Antibody Fv variants against a halobacterial output domain

The binder covers a helix, the loop that follows it, and neighbouring strands and loop residues on a halobacterial output domain-containing protein from Natrialbaceae. This surface mixes acidic side chains with small residues such as alanine, glycine and threonine. All structures and binding outcomes here are computational estimates, and none has been measured.

Target sequence: MTNTDPRSPAERMDSFAAEVDTLDGAAATSHDREVSVTVVEKESNLSVDLRSVFETATRYGMVAFDGDAASNKAELHFKPADVVFDGDYDV

Starting design: VH: QVELVQSGAEVKKPGESLKISCKGSGYTFADYWIGWVRQAPGKGLEWMGIILDGRSKIRYSPSFQGQVTISADKSISTAYLQWSSLKASDTAMYYCARTRLPKGVIGLAYWGQGTLVTVSS VL: DIALTQPASVSGSPGQSITISCTGTSSDDANLNFISWYQQHPGKAPKLMIYEVSKRLSGVSNRFSGSKSGNTASLTISGLQAEDEADYYCSSLDIAYKTQVFGGGTKLTVL

A model of the two together, with the target as the first chain:
């Protein structure tokens, strides 16, 4: 439902964060311009948990723009794909 | 307005079964997690478990896994907490609570009035 | 492996600020970014005050604030009032399994 979602970017970020919270091994915090997602290893491997997070991001039109990973956790930063924030170049 | 109404107080004997209920209104029941919280007399809060969508997702505290059954019937907007064989140590106040946001698990924002369960010989 | 430790009691006089601590087991614990705080008056159901460390629920007074440093979350109540006398619980999420735990609770007495 990317790009056809009638919700505002802020509403999409909040909804994305809330749905990530339903995924085992993942939790999210919504901020002014991004959603921070923490993924931790559970009984399954980390790559399975990350796939679910990225599938969810696609449904809400969210793209990852930064991240950090260790063997047992990842911290990812998502923004709405169709929004330009302060500090982006105007071309 | 969001409301959670719990079934009335219960007095039971050890070994008896019990199923208490929590009926939600004022929101779309299937969209929100309902949690169960125990508070023994004079003691603190204990998180027991949480359920979404009746039969889709249930998570138990390790302390309560296998000790109780959490269930829901979304057709009547009702969550349940059930014991197959009560113990005296099950004497407590039991609260149900709904989470803050649809599908979100953080924060129990709306609480039922509590159901007092007393188990004694 | 989540455990939250709170002091059993704290006290303060009207108008003062007090802080209630909630200490986890490791400073690297990502679960501590999801601390909530609840207030409970005698005979009443708990009330959610703070979620995600520092976010106030709508309708909660700005006298209540939350913070975290290392493995310790803190609830600070400024301008203490008699009605703030209650039990306070912190709670944390276990991200891996979507389970939660409460701290042992702190009784706040307003002198």
């Amino acid at each position: 439902m990317t790009n056809t979602d009638p919700r505002s970017p802020a509403e999409r970020m909040d909804s994305f964060a809330a749905e990530v919270d339903t995924l085992d091994g993942a939790a999210a915090t919504s901020h002014d311009r991004e959603v921070s997602v923490t993924v931790v290893e559970k009984e399954s491997n980390l790559s399975v948990d990350l796939r679910s997070v990225f599938e969810t991001a696609t449904r809400y039109g969210m793209v990852a723009f930064d991240g950090d990973a260790a063997s047992n956790k990842a911290e990812l930063h998502f923004k709405p794909a169709d929004v330009v924030f302060d500090g982006d170049y105007d071309v | 307005q969001v409301e959670l109404v719990q079934s009335g107080a219960e007095v039971k004997k050890p070994g008896e079964s019990l199923k208490i209920s929590c009926k939600g209104s004022g929101y779309t029941f299937a969209d929100y997690w309902i949690g169960w919280v125990r508070q023994a007399p004079g003691k603190g809060l204990e998180w027991m478990g949480i359920i979404l969508d009746g039969r889709s997702k249930i998570r138990y505290s390790p302390s309560f896994q296998g000790q109780v059954t959490i269930s829901a019937d979304k057709s009547i907007s009702t969550a349940y907490l059930q014991w197959s064989s009560l113990k005296a140590s099950d004497t407590a106040m039991y609260y149900c609570a709904r989470t803050r946001l649809p599908k979100g698990v953080i924060g129990l924002a709306y609480w039922g009035q509590g159901t007092l369960v007393t188990v004694s010989s | 492996d989540i455990a939250l430790t709170q002091p059993a009691s704290v006290s303060g006089s009207p108008g003062q600020s007090i802080t209630i601590s909630c200490t986890g087991t490791s400073s690297d614990d990502a679960n501590l970014n999801f601390i909530s705080w609840y207030q409970q008056h005698p005979g009443k159901a708990p009330k959610l005050m703070i979620y995600e460390v520092s976010k106030r629920l709508s309708g909660v007074s700005n006298r209540f604030s939350g913070s975290k440093s290392g493995n310790t979350a803190s609830l600070t109540i400024s301008g203490l009032q008699a009605e703030d006398e209650a039990d306070y619980y912190c709670s944390s999420l276990d991200i891996a399994y979507k389970t939660q735990v409460f701290g042992g609770g702190t009784k706040l007495t307003v002198l």

Numbering runs sequentially along each chain shown and does not follow an antibody scheme. At the start, the heavy chain meets target D21 and T22 in the helix and D24 in the loop. The light chain shares that region and extends across target G25 to A28, S30, V40, K42 and E43.

1. If light-chain I95N is made, binding to the target is likely to be far poorer. In CDR-L3, I95 rests against target G25, A26, A27 and V40, and its backbone hydrogen-bonds to that of G25. The mutant cannot be placed reliably on the target. Asparagine is polar and probably a poor substitute for isoleucine on this largely nonpolar patch, so I95 stays.

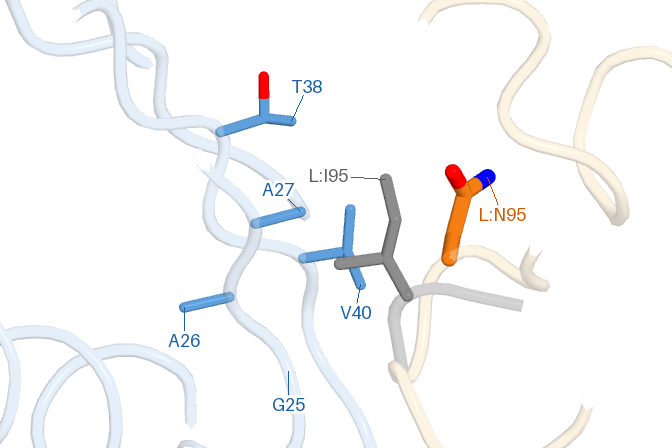
Light-chain I95N overlaid on the earlier pose, with the old side chain gray, the new one orange, and target G25, A26, A27, T38 and V40 blue. These views use one predicted model apiece and draw its polar contacts as dashes; a bond that most other predictions lack is treated as absent in the text.

2. Computed for light-chain A96D: much weaker binding to the target. A96 also makes a backbone hydrogen bond to target G25, and its methyl group lies against target K42. An aspartate might seem a natural partner for that lysine, but no dependable binding pose emerges. The likely difficulty is fitting a larger, charged group where the two backbones come so close. A96 stays.

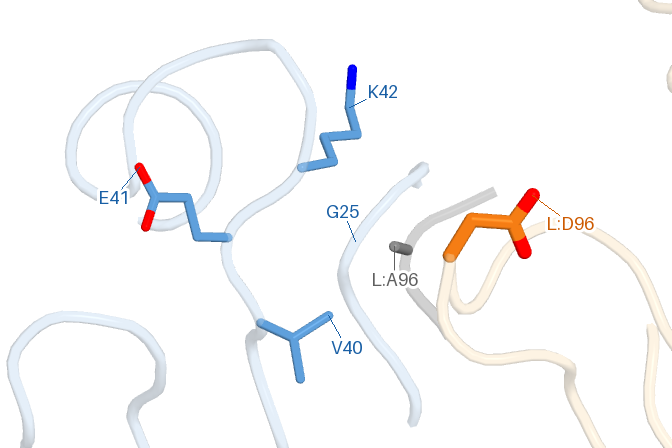
Light-chain A96D overlaid on the earlier pose, beside target G25, V40, E41 and K42.

3. Tried light-chain Y97R; binding to the target drops, per the model. The tyrosine lies against target loop residues K42 and E43, whereas the mutant's placement is too uncertain to assign contacts. Losing the ring and bringing a positive charge near target K42 could both contribute. The starting sequence remains the best design so far.

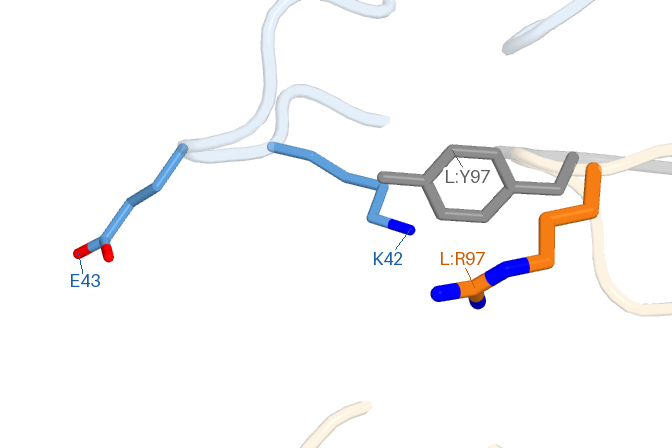
Light-chain Y97R with target K42 and E43.

4. In the heavy-chain V105Y mutant, predicted recognition of the target is about the same. Valine and tyrosine both lean on target D21 from CDR-H3. Elsewhere, light-chain E52 gains contact with target T29, while light-chain K98 loses its packing against D21. The larger side chain seems to fit without offering a net benefit, and the edit is not kept.

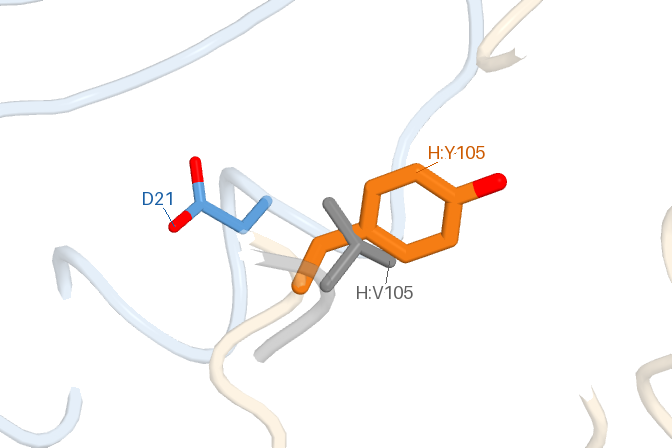
Heavy-chain V105Y beside target D21.

5. If light-chain F34Y is made, binding is likely to be comparable. Either ring in CDR-L1 covers target A27 and A28, and tyrosine adds a hydrogen bond to the A27 backbone. Light-chain D28 gains a salt bridge to target K73 and light-chain E52 meets target T29, while light-chain K98 loses packing against target L23. The added contacts bring no clear predicted advantage, so F34 stays.

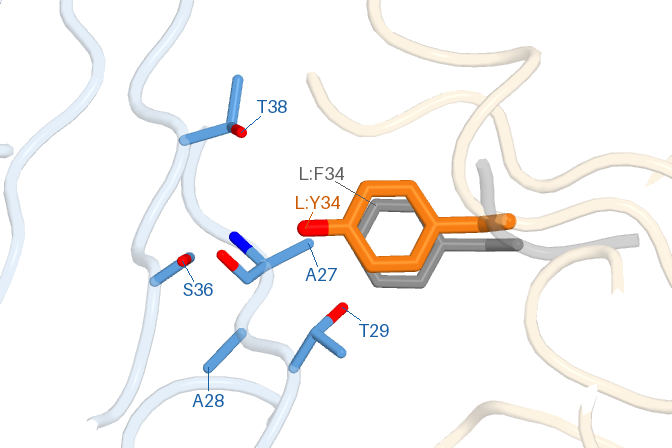
Light-chain F34Y with target A27, A28, T29, S36 and T38.

6. Computed for heavy-chain K57I: tighter binding to the target. The CDR-H2 lysine hydrogen-bonds to the backbone of target T22, which isoleucine only grazes, so the local contacts do not explain the gain. Elsewhere, heavy-chain V105 gains a backbone hydrogen bond to target D21 and light-chain E52 meets target T29, while light-chain K98 loses packing against target L23 and D24. The interface may settle a little differently. This mutant becomes the best design so far.

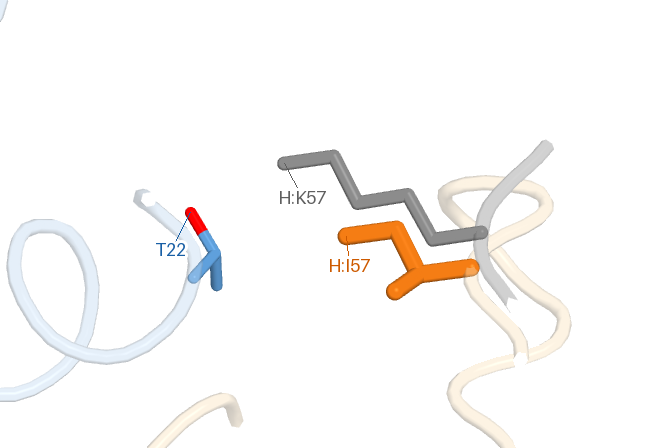
Heavy-chain K57I beside target T22.

7. Tried light-chain F34V; modelled binding drops against the design carrying heavy-chain K57I. Valine gives up the ring's contacts with target A27 and A28 and scarcely reaches target T29. A salt bridge from heavy-chain K103 to target E19 also goes, as does the hydrogen bond from heavy-chain V105 to target D21. Valine appears too short to cover this strand, and F34 stays.

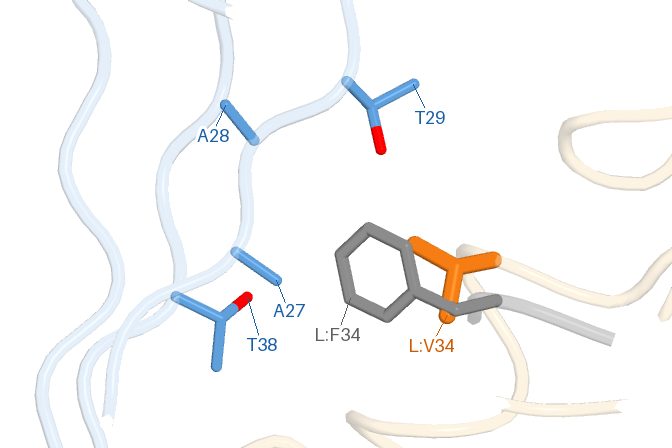
Light-chain F34V with target A27, A28, T29 and T38.

8. In the light-chain F34Q mutant, predicted recognition is poorer. Glutamine keeps contact with target A27 and hydrogen-bonds to target T29, but no longer covers A28. The hydrogen bond from heavy-chain V105 to target D21 is again lost. A flexible amide apparently cannot replace a broad ring over these alanines, so the edit is set aside.

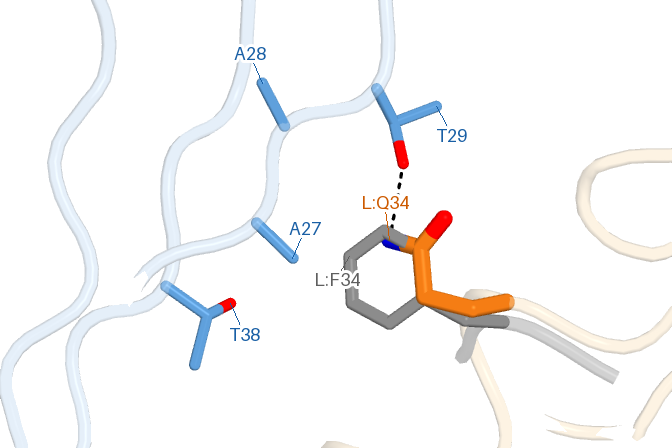
Light-chain F34Q with target A27, A28, T29 and T38.

9. If heavy-chain G104R is made, binding is likely to be better. Glycine in CDR-H3 only brushes target A18 and D21. Arginine lies along target A17, A18 and D21, forms a salt bridge with D21, and hydrogen-bonds to target S30 and the A28 backbone. Light-chain F34 also gains target T29 and T38, while heavy-chain K103 loses packing against target E19. Arginine's length and charge seem to let it engage helix and strand together. The edit joins heavy-chain K57I in the best design so far.

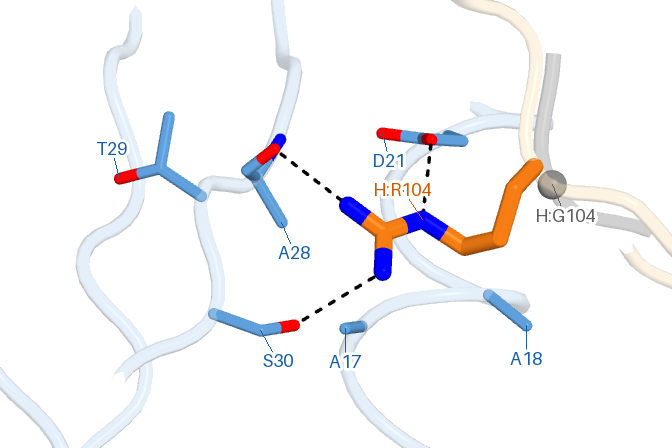
Heavy-chain G104R among target A17, A18, D21, A28, T29 and S30.

10. Computed for light-chain L93M: essentially unaltered binding. Leucine and methionine each make only glancing contact with target A27, and no other contacts change. This CDR-L3 position seems too peripheral for a swap between similar nonpolar side chains to matter. L93 stays.

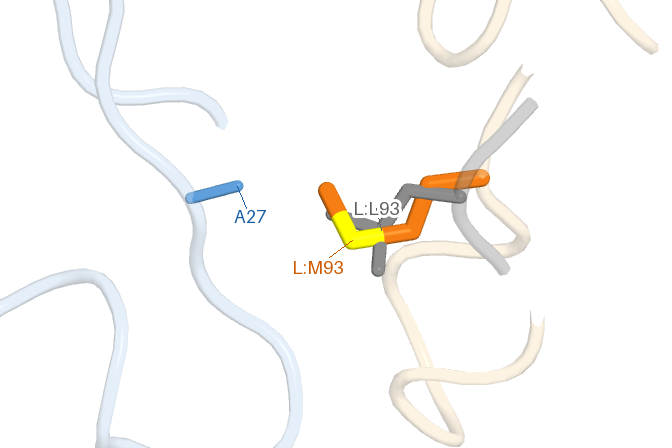
Light-chain L93M near target A27.

11. Tried heavy-chain R104N; binding drops, per the model. Asparagine hydrogen-bonds to target D21, but lacks arginine's salt bridge, its packing along the helix, and its bonds to target A28 and S30. Light-chain F34 also loses target T29. This supports the idea that reach and positive charge matter here beyond polarity alone. R104 is retained.

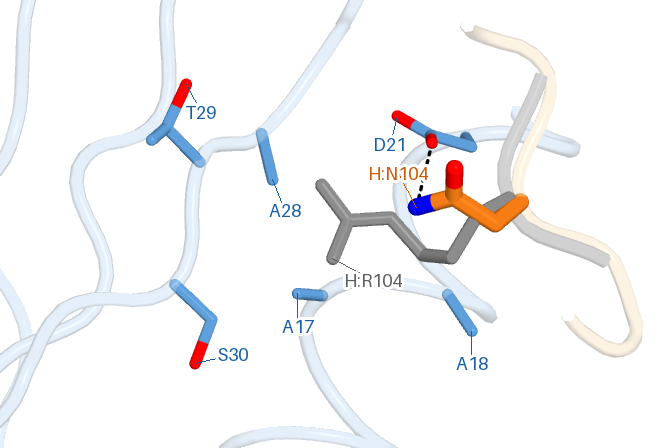
Heavy-chain R104N among target A17, A18, D21, A28, T29 and S30.

12. In the light-chain E52D mutant, recognition is predicted to be intact. The CDR-L2 glutamate rests against target T29 and makes a modelled hydrogen bond to the target S30 backbone, while the shorter aspartate hardly reaches T29. Light-chain F34 loses T29 too, and heavy-chain L52 gains target T22. The glutamate's contacts appear dispensable or compensated, and the edit is not carried forward.

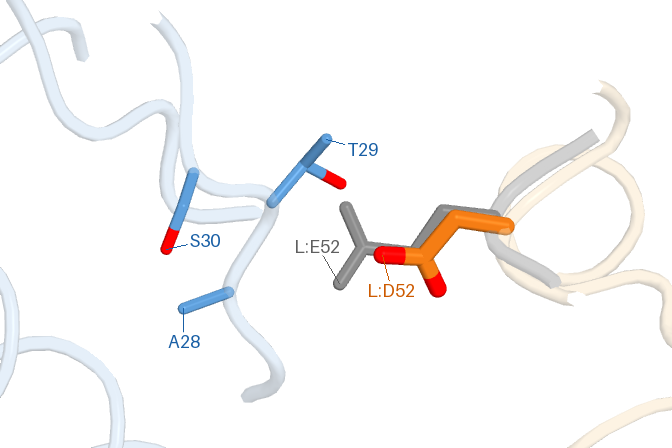
Light-chain E52D with target A28, T29 and S30.

13. If heavy-chain R59D is made, binding is likely to be far poorer. R59 in CDR-H2 forms a salt bridge with target D24, and the mutant yields no trustworthy pose. Reversing the charge presumably turns an attraction into repulsion between two carboxylates. R59 stays.

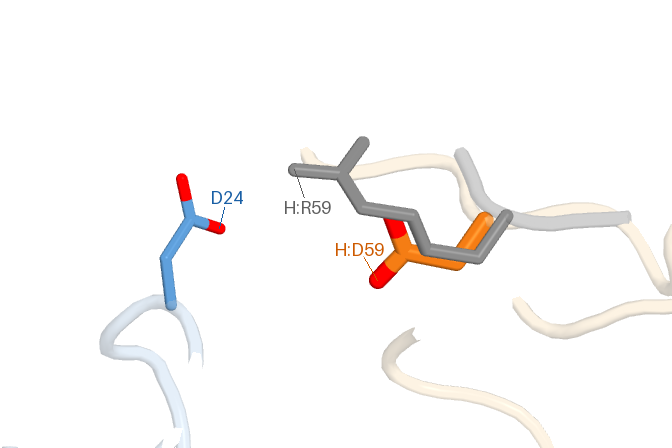
Heavy-chain R59D beside target D24.

14. Computed for light-chain N31I: little change in binding. Neither residue at this CDR-L1 position holds a consistent contact with the target. The mutant loses the backbone hydrogen bond between light-chain I95 and target G25, along with the packing of light-chain A96 against target K42. The contacts do not explain why these losses are tolerated. N31 stays.

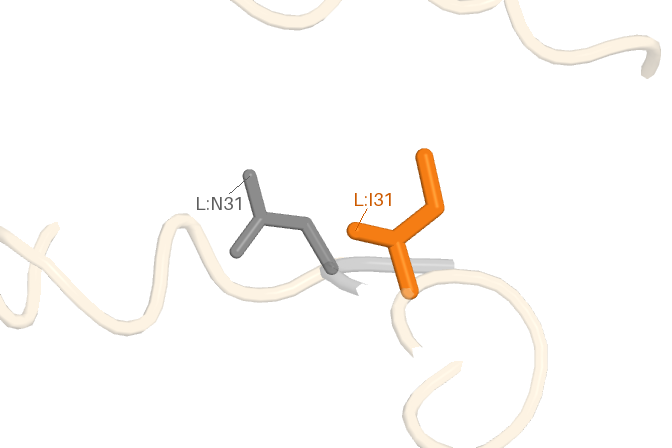
Light-chain N31I, with no target residue close enough to draw.

15. Tried heavy-chain L108W; modelled binding holds steady. Neither leucine nor tryptophan keeps in touch with the target from this part of CDR-H3, although heavy-chain L52 gains contact with target T22. The extra bulk probably lies outside the interface, and the edit is not kept.

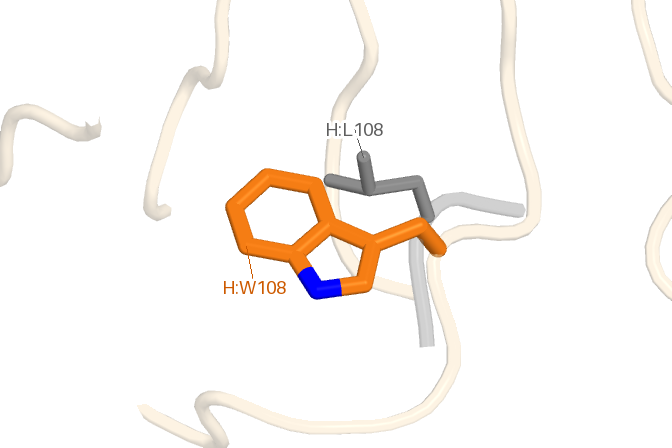
Heavy-chain L108W, with no target residue near enough to show.

16. In the heavy-chain V105D mutant, predicted recognition is poorer. Valine sits against target D21 and makes a backbone hydrogen bond to it, whereas aspartate puts a second negative charge beside it. Light-chain F34 loses target T29 and T38, and light-chain E52 loses its packing against T29. New contacts from heavy-chain R59 to the target T22 backbone and from light-chain K98 to target D24 do not compensate. Since tyrosine is tolerated here, repulsion is a likelier cause than shape. V105 stays.

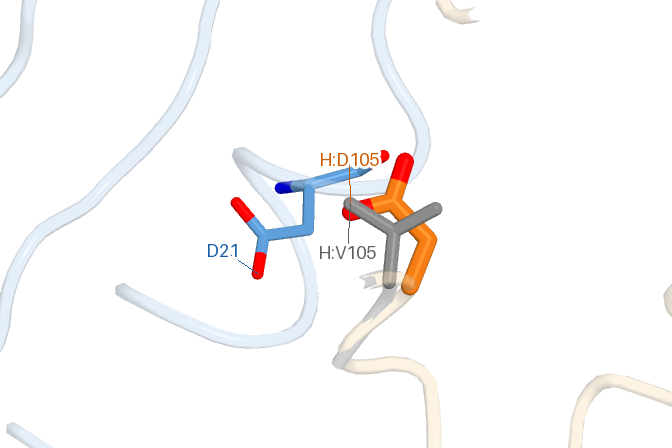
Heavy-chain V105D beside target D21.

The best design overall carries heavy-chain K57I/G104R with an unchanged light chain. It is predicted to bind far better than the start, and its interface is modelled with moderate confidence.

Final design: VH: QVELVQSGAEVKKPGESLKISCKGSGYTFADYWIGWVRQAPGKGLEWMGIILDGRSIIRYSPSFQGQVTISADKSISTAYLQWSSLKASDTAMYYCARTRLPKRVIGLAYWGQGTLVTVSS VL: DIALTQPASVSGSPGQSITISCTGTSSDDANLNFISWYQQHPGKAPKLMIYEVSKRLSGVSNRFSGSKSGNTASLTISGLQAEDEADYYCSSLDIAYKTQVFGGGTKLTVL

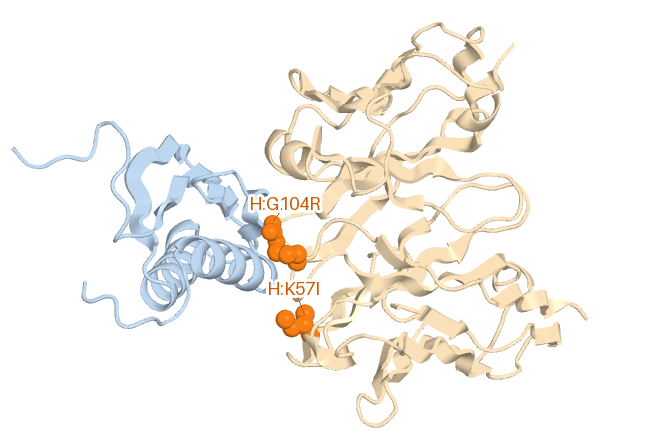
The final complex, with the target pale blue, the binder pale orange, and the heavy-chain K57I/G104R side chains as orange spheres.

The predictions favor a binder that meets this target's acidic helix and loop with positive charge. Heavy-chain R104 pairs with target D21 and reaches the adjacent strand, while heavy-chain R59 pairs with target D24. Heavy-chain R55 and K103 pair with target E19, though neither is tested by an edit. Isoleucine is favored over lysine at heavy-chain 57, for reasons the contacts leave open.

Over the target's small residues, the predictions favor close nonpolar packing: an aromatic ring at light-chain 34, isoleucine at light-chain 95 and compact alanine at light-chain 96, with light-chain Y97 against target K42. They argue against aspartate at heavy-chain 59 or 105, a short side chain at heavy-chain 104, loss of the ring at light-chain 34, and polar or charged replacements like those tried at light-chain 95 to 97.